Student: The target is an FeS cluster biogenesis domain-containing protein from Chromatiales: MSNETRDQAAERARALPEADRLSLTEAAATHIGGLMKNEPSALGLRVGVKKSGCSGFGYVMDFARDIEQDDYAFDCDGLFLICDAESFPMLKGSTLDYVVNGLSRLLQFKNPNVVDSCGCGESFTVKETSPAHV

The starting minibinder is: DYYREIKVVGVPQPDGRYMFYIFLSYEENGEPAVALTDFVVENEEEFREYLEELGEFFSEEDIEEMLRFFREVRREERRMEMRIRRR

Here is the predicted structure of the unmutated complex.
């Protein structure tokens, strides 16, 4: 029991302003819900960021099997997006969408924090710098 | 240089088919990107056809590696994962 429960993480997420919460479009929720039928141990879809080369960060996605301390769990009509506390500031207000481009059918992440900052020189854009550079 | 990372999950289905889903984590031209796609196939030929339709994301080497993975999923008849990292 080193981890928290999904209910605890969900309560934490409900305390956030609605505009900061992560969300799914209806199309994305339907698609992920279908996939999760093949992942019975999954608590939801974990989304986060990791250090990446040129951009300073990249997105990660995986099914979550546990809840870590201080995780947020966003309840999207019974489907949960789970985000760790370190990733959340970079991702707040983001929406996950299911997009079809010809033959490509992809879940894509719309993050207002990155789009607004791209190319403008704001420290937030490509500077998800690891603490080791402080 | 960047890593391009592909995570492939194969899940045998009760009806004898195989579900696959693919997580793509990558960065191109300074833009971070992530994608998730999935499909259900009956056999290796269908699996190859789906991968070829997504050829903008996969090299021929990637496709061959994923075909070997399909054969392992079929042989083992259980949920399996693999990862591919490319530059």
């Amino acid at each position: 029991m080193s981890n928290e429960t999904r209910d605890q993480a969900a309560e934490r997420a409900r305390a956030l302003p609605e505009a900061d919460r992560l969300s799914l479009t209806e199309a994305a929720a339907t698609h992920i819900g279908g996939l999760m039928k093949n992942e019975p141990s999954a608590l939801g879809l974990r989304v986060g960021v990791k250090k990446s080369g040129c951009s300073g960060f990249g997105y990660v996605m995986d099914f979550a099997r546990d809840i870590e301390q201080d995780d947020y769990a966003f309840d999207c009509d019974g489907l949960f997006l789970i985000c760790d506390a370190e990733s959340f500031p970079m991702l707040k207000g983001s929406t996950l969408d299911y997009v079809v481009n010809g033959l490509s059918r992809l879940l894509q992440f719309k993050n207002p924090n990155v789009v607004d900052s791209c190319g403008c020189g704001e420290s937030f854009t490509v500077k998800e710098t690891s603490p080791a550079h402080v | 240089d960047y890593y391009r990372e592909i995570k492939v999950v194969g899940v045998p289905q009760p009806d004898g088919r195989y579900m696959f889903y693919i997580f793509l984590s990558y960065e191109e031209n300074g833009e971070p990107a992530v994608a998730l796609t999935d499909f259900v196939v009956e056999n290796e030929e269908e699996f190859r056809e789906y991968l070829e339709e997504l050829g903008e994301f996969f090299s021929e080497e990637d496709i061959e590696e994923m075909l070997r993975f399909f054969r392992e999923v079929r042989r083992e008849e259980r949920r399996m994962e693999m990862r591919i990292r490319r530059r």

Where do they meet?

Tutor: The binder's third strand pairs with the target's backbone at L107. Binder Y21, F23, V34 and L36 cover a hydrophobic patch formed by target L35, Y59, M61, F63, L107 and F109. Around it, binder E5, K7 and R79 form salt bridges with target K50, D62 and E39, respectively. All structures and outcomes here come from comparing computed predictions, not from measurements.

Student: What happens with Y21->R in the binder's second strand, plus A35->V and L36->D in its third?

Tutor: The mutant ranks far worse, and the model cannot place it reliably. Binder Y21 originally rests against target L35 and F63 and hydrogen-bonds to E39, while binder L36 meets target L35 and L107. Burying charges on this greasy surface is probably costly.

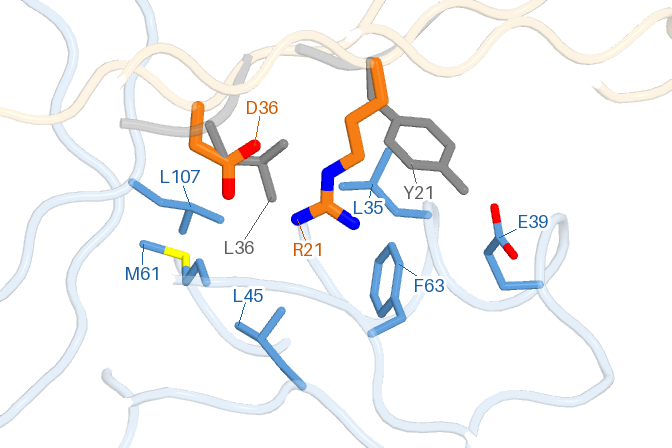
Y21->R and L36->D overlaid on the earlier pose near target L35, E39, F63 and L107, with old side chains gray, new ones orange and target residues blue. The close-ups each come from a single predicted structure, whose polar contacts are dashed; some don't hold up in repeat predictions, and the text doesn't count them.

Student: And Q13->T in the first strand, with V34->F in the third?

Tutor: That ranks worse, with no dependable pose. Threonine may not reach target N38 as glutamine does, and phenylalanine may crowd the space valine occupies among target Y59, M61 and F109.

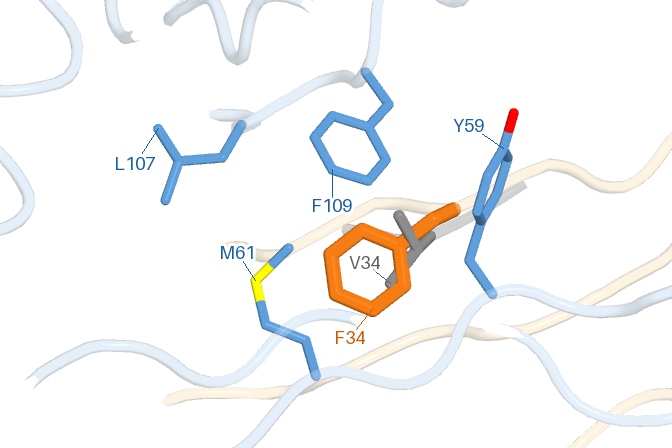
V34->F beside target Y59, M61 and F109.

Student: What about F23->W in the second strand and E76->S in the second helix?

Tutor: By the model, binding is less likely. The larger ring keeps target M61 and F63 but trades D62 for L45, and contacts elsewhere with target N38 and L103 drop away. Binder position 76 has no steady contact either way, so I suspect the ring.

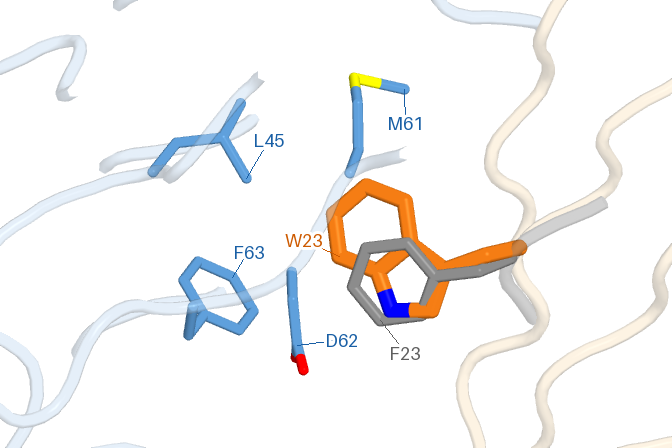
F23->W among target L45, M61, D62 and F63.

Student: How do P32->W and V41->A, both in the third strand, fare?

Tutor: They rank worse, and the pose is uncertain. Binder P32 sits against target Y59, where tryptophan may not fit. Binder V41 has no steady target contact, though trimming it could affect the fold.

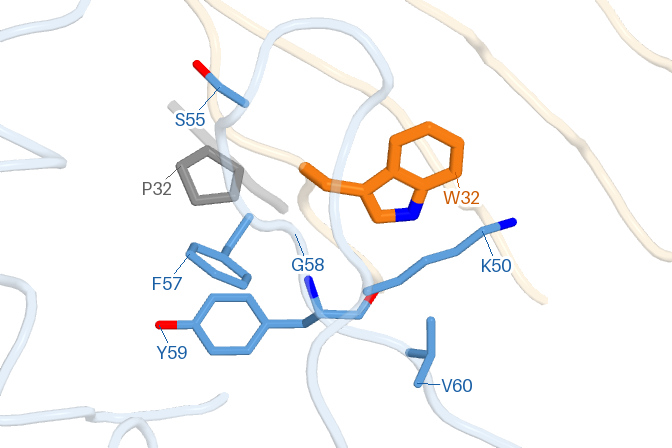
P32->W near target F57, G58 and Y59.

Student: What of Y2->K in the first strand and M19->R in the second?

Tutor: This mutant ranks better and becomes the best design so far. Binder position 2 gives up a faint touch on target C54, and position 19 keeps target N38 but leaves L35. As the pose shifts, binder L36 gains target M61 and binder F57 loses target L106. Arginine may suit the polar rim, but neither edit is isolated.

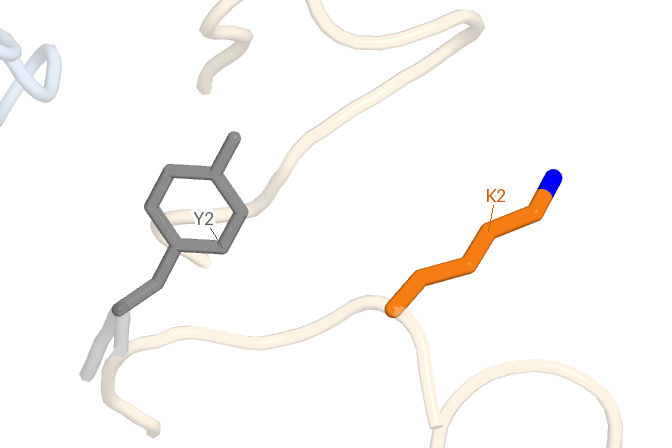
Y2->K, with the old binder overlaid on the new pose.

Student: From there, R19->H with E31->F and V34->D in the third strand?

Tutor: It ranks far worse and has no trustworthy pose. Binder E31 has no steady contact to lose, and R19 rests on target N38. My main suspect is aspartate, which puts a charge where valine meets target Y59, M61 and F109.

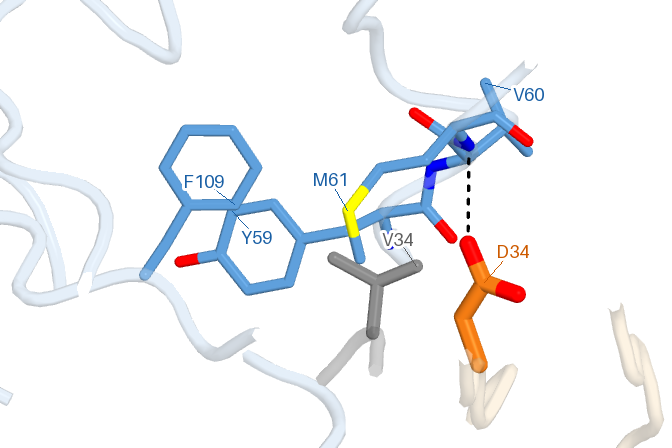
V34->D beside target Y59, M61 and F109.

Student: And E53->W with L54->M, in the first helix?

Tutor: The ranking is about the same, so neither is kept. Despite a shifted pose, binder position 53 still lies against target L103, and position 54 only grazes the target. This edge seems tolerant.

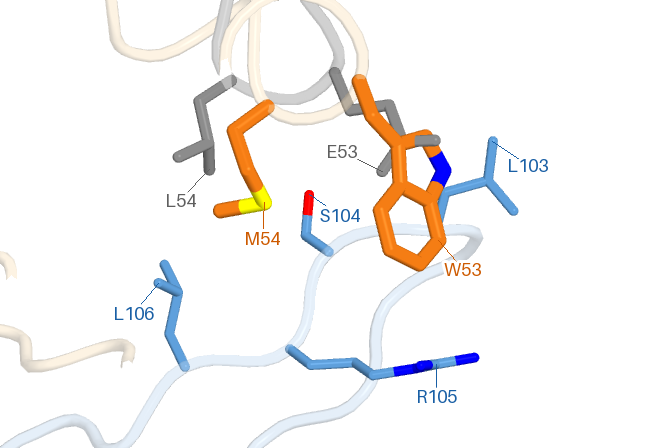
E53->W and L54->M near target L103, S104 and L106.

Student: What does E31->Q do alone?

Tutor: It makes binding more likely, by the model, and is carried forward. Glutamate has no steady partner, whereas glutamine settles against target V114. Removing the charge while keeping the size plausibly makes that nonpolar neighbor easier to approach.

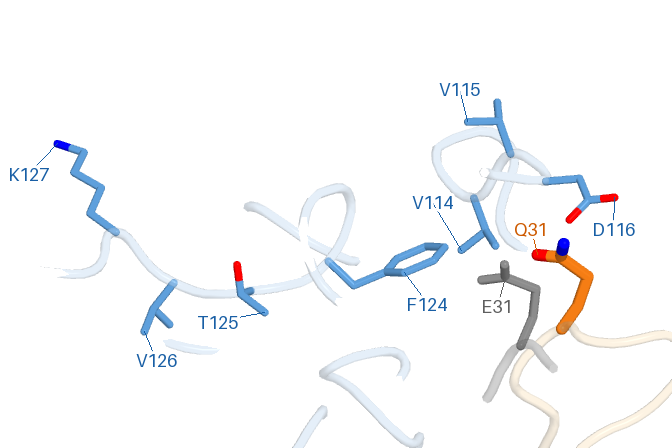
E31->Q near target V114, V115 and D116.

Student: How about R4->Y in the first strand, with the reversal R19->M?

Tutor: The pair ranks worse. Binder R4 hydrogen-bonds to target S52 and the backbone of target F57; tyrosine instead lies against target G58 and G121 in a shifted pose. Methionine only brushes target L35 and N38. Either edit could be responsible.

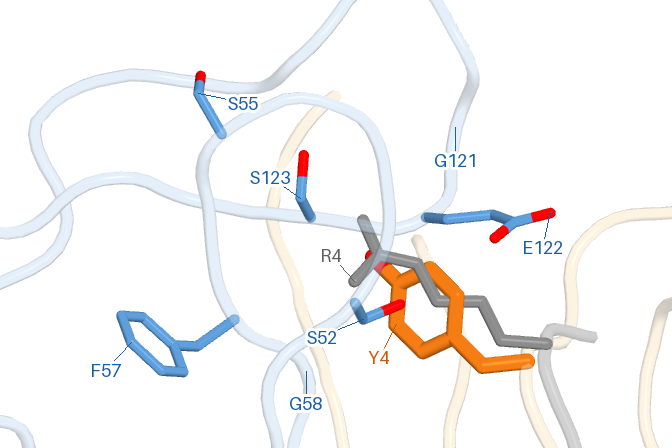
R4->Y near target S52, F57, G58 and G121.

Student: And D1->S at the binder's tip, K2->Y, and E56->Q in the first helix?

Tutor: Together they rank better, giving a new best design so far. The pose shifts, but none of these positions has a steady target contact before or after, so contacts don't explain the gain.

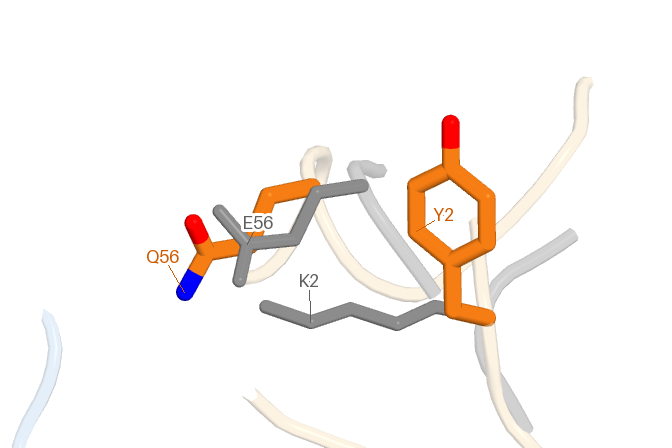
K2->Y and E56->Q on the binder.

Student: What follows from Y21->V with L36->W?

Tutor: The model rates it less likely to bind. Valine loses tyrosine's hydrogen bond to target E39. Tryptophan reaches target H31, I32 and Y98, but its backbone bond moves from target L107 to R105, and binder E5 loses its salt bridge with target K50. The bulk seems to displace the strand pairing.

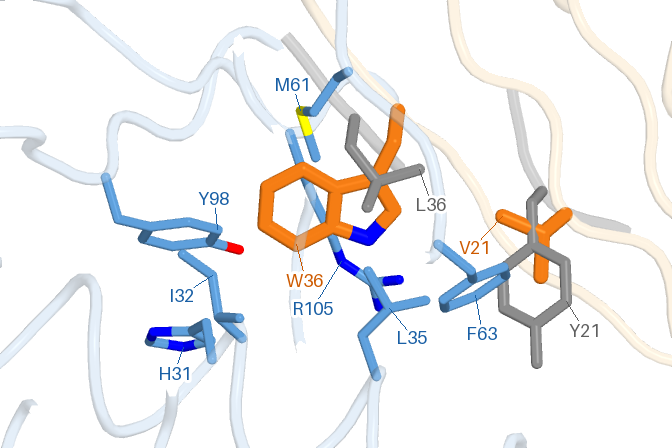
L36->W and Y21->V among target H31, L35, F63, Y98 and R105.

Student: What about R19->Q, V34->I and L36->F?

Tutor: That mutant ranks far worse, without a reliable pose. In the best design so far, binder V34 and L36 both contact target M61 and make backbone hydrogen bonds to target F109 and L107, respectively. Enlarging both may pry the strands apart, though losing arginine beside target N38 could contribute.

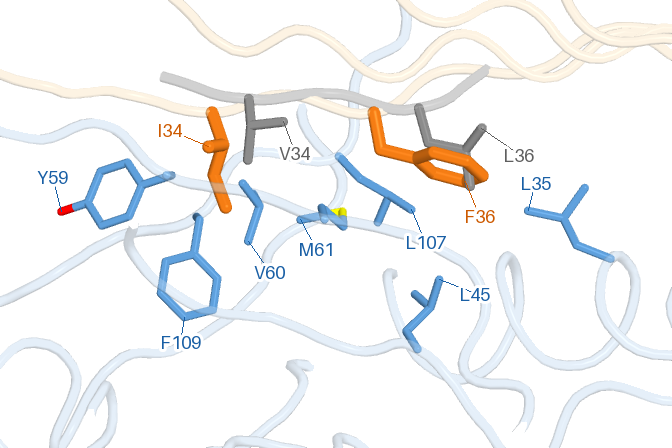
V34->I and L36->F near target M61, L107 and F109.

Student: And R4->Y with V34->L?

Tutor: It ranks worse. Binder position 4 exchanges its hydrogen bond to target S52 for contact with target E122. Leucine still meets target Y59, M61 and F109, but loses V60 and the backbone bond to F109, perhaps because it holds the strand too far away.

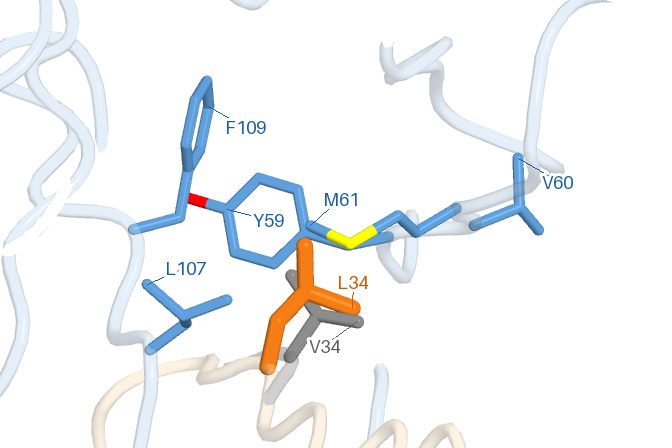
V34->L beside target Y59, V60, M61 and F109.

Student: How does F23->W fare with R79->H, in a binder loop?

Tutor: It is far less likely to bind, by the model, and its placement is unclear. Histidine probably cannot preserve arginine's salt bridge with target E39, and tryptophan may fit poorly where phenylalanine covers target M61, D62 and F63.

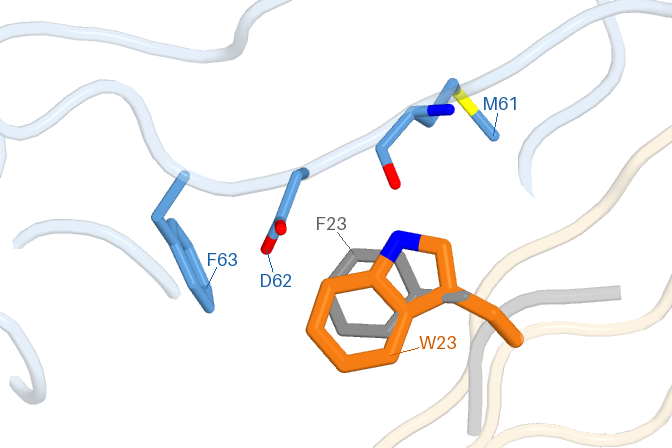
F23->W beside target M61, D62 and F63.

Student: And R4->Y with V34->A?

Tutor: This ranks better, and both edits are kept. Alanine retains target Y59, V60, M61 and the backbone bond to F109, while tyrosine rests on target S52 and G58. The pose shifts, and binder E28 gains a salt bridge with target K110. Only position 34 differs from the mutant with V34->L, so alanine is favored over leucine, presumably because it lets the strands sit close.

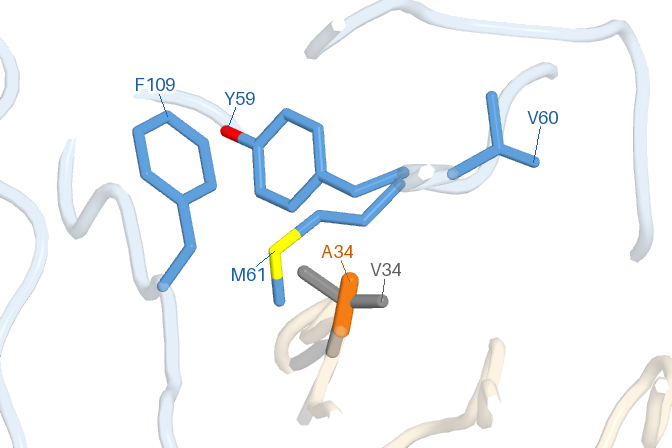
V34->A beside target Y59, V60, M61 and F109.

Student: What happens with R19->E, A35->Y and L36->V?

Tutor: The ranking is far worse, and no convincing pose emerges. The charge reverses beside target N38, a large ring replaces alanine against target L106 and Q108, and the side chain on target L107 shortens. Any of these could hurt.

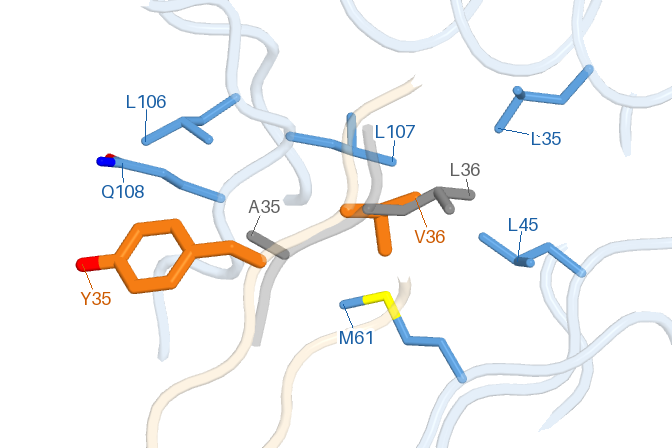
L36->V and A35->Y near target L106, L107 and Q108.

Student: What about Y2->G and I6->L in the first strand, with F57->Y in the first helix?

Tutor: By the model, binding becomes far less likely. Binder positions 2 and 6 still lack steady contacts, and position 57 keeps target L106. Yet contacts elsewhere with target G58, V60 and K110 are lost. The local contacts don't explain this; an effect on the binder's fold might.

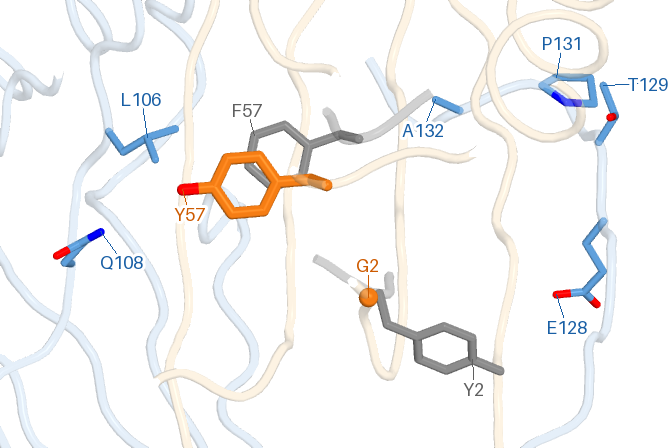
F57->Y and Y2->G, with target L106 and Q108.

Student: And V11->N in the first strand, with A35->V?

Tutor: The mutant ranks far worse. Binder position 11 only skims target E39 either way. Valine at 35 keeps target L106 but loses Q108, and the salt bridge to target K110 and hydrogen bond to target H31 disappear. A branched side chain may disturb the strand's seating, though asparagine could also weaken the binder's sheet.

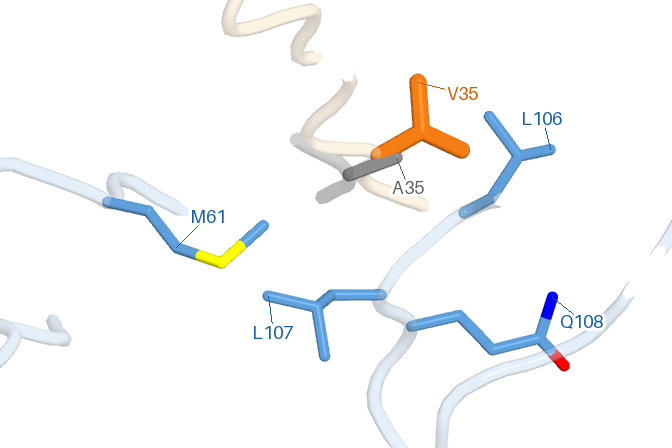
A35->V near target L106, L107 and Q108.

Student: Which design is best overall?

Tutor: The one carrying D1->S, R4->Y, M19->R, E31->Q, V34->A and E56->Q. It ranks far better than the start, and its interface is predicted with confidence: SYYYEIKVVGVPQPDGRYRFYIFLSYEENGQPAAALTDFVVENEEEFREYLEELGQFFSEEDIEEMLRFFREVRREERRMEMRIRRR

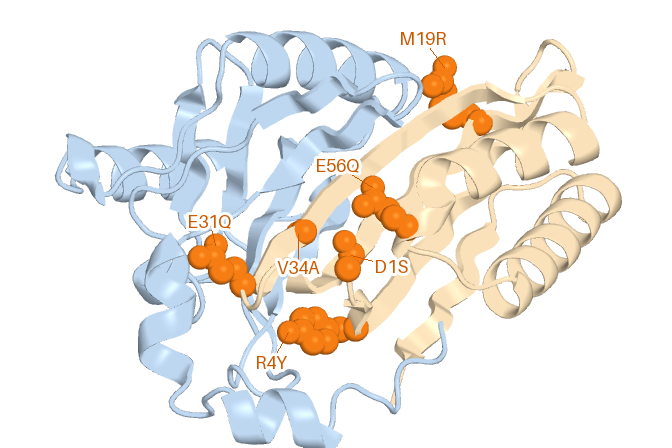
The final complex, with the target pale blue, the binder pale orange and side chains that differ from the start as orange spheres.

Student: So what does this target want from a binder?

Tutor: The predictions favor a closely paired third strand, with binder A34, L36 and T37 hydrogen-bonding to the target's backbone at F109, L107 and R105. They favor small side chains at binder positions 34 and 35, leucine at 36, and the rings of Y21 and F23 over the hydrophobic patch.

At the rim, they prefer glutamine to glutamate at binder position 31. The best design also places R19 by target N38 and makes salt bridges to target E39, K50, D62 and K110. Most edits come in groups, so single-position preferences are largely inferences, but the predictions argue against charges at binder positions 21, 34 and 36, and against extra bulk at 23, 32, 34, 35 and 36.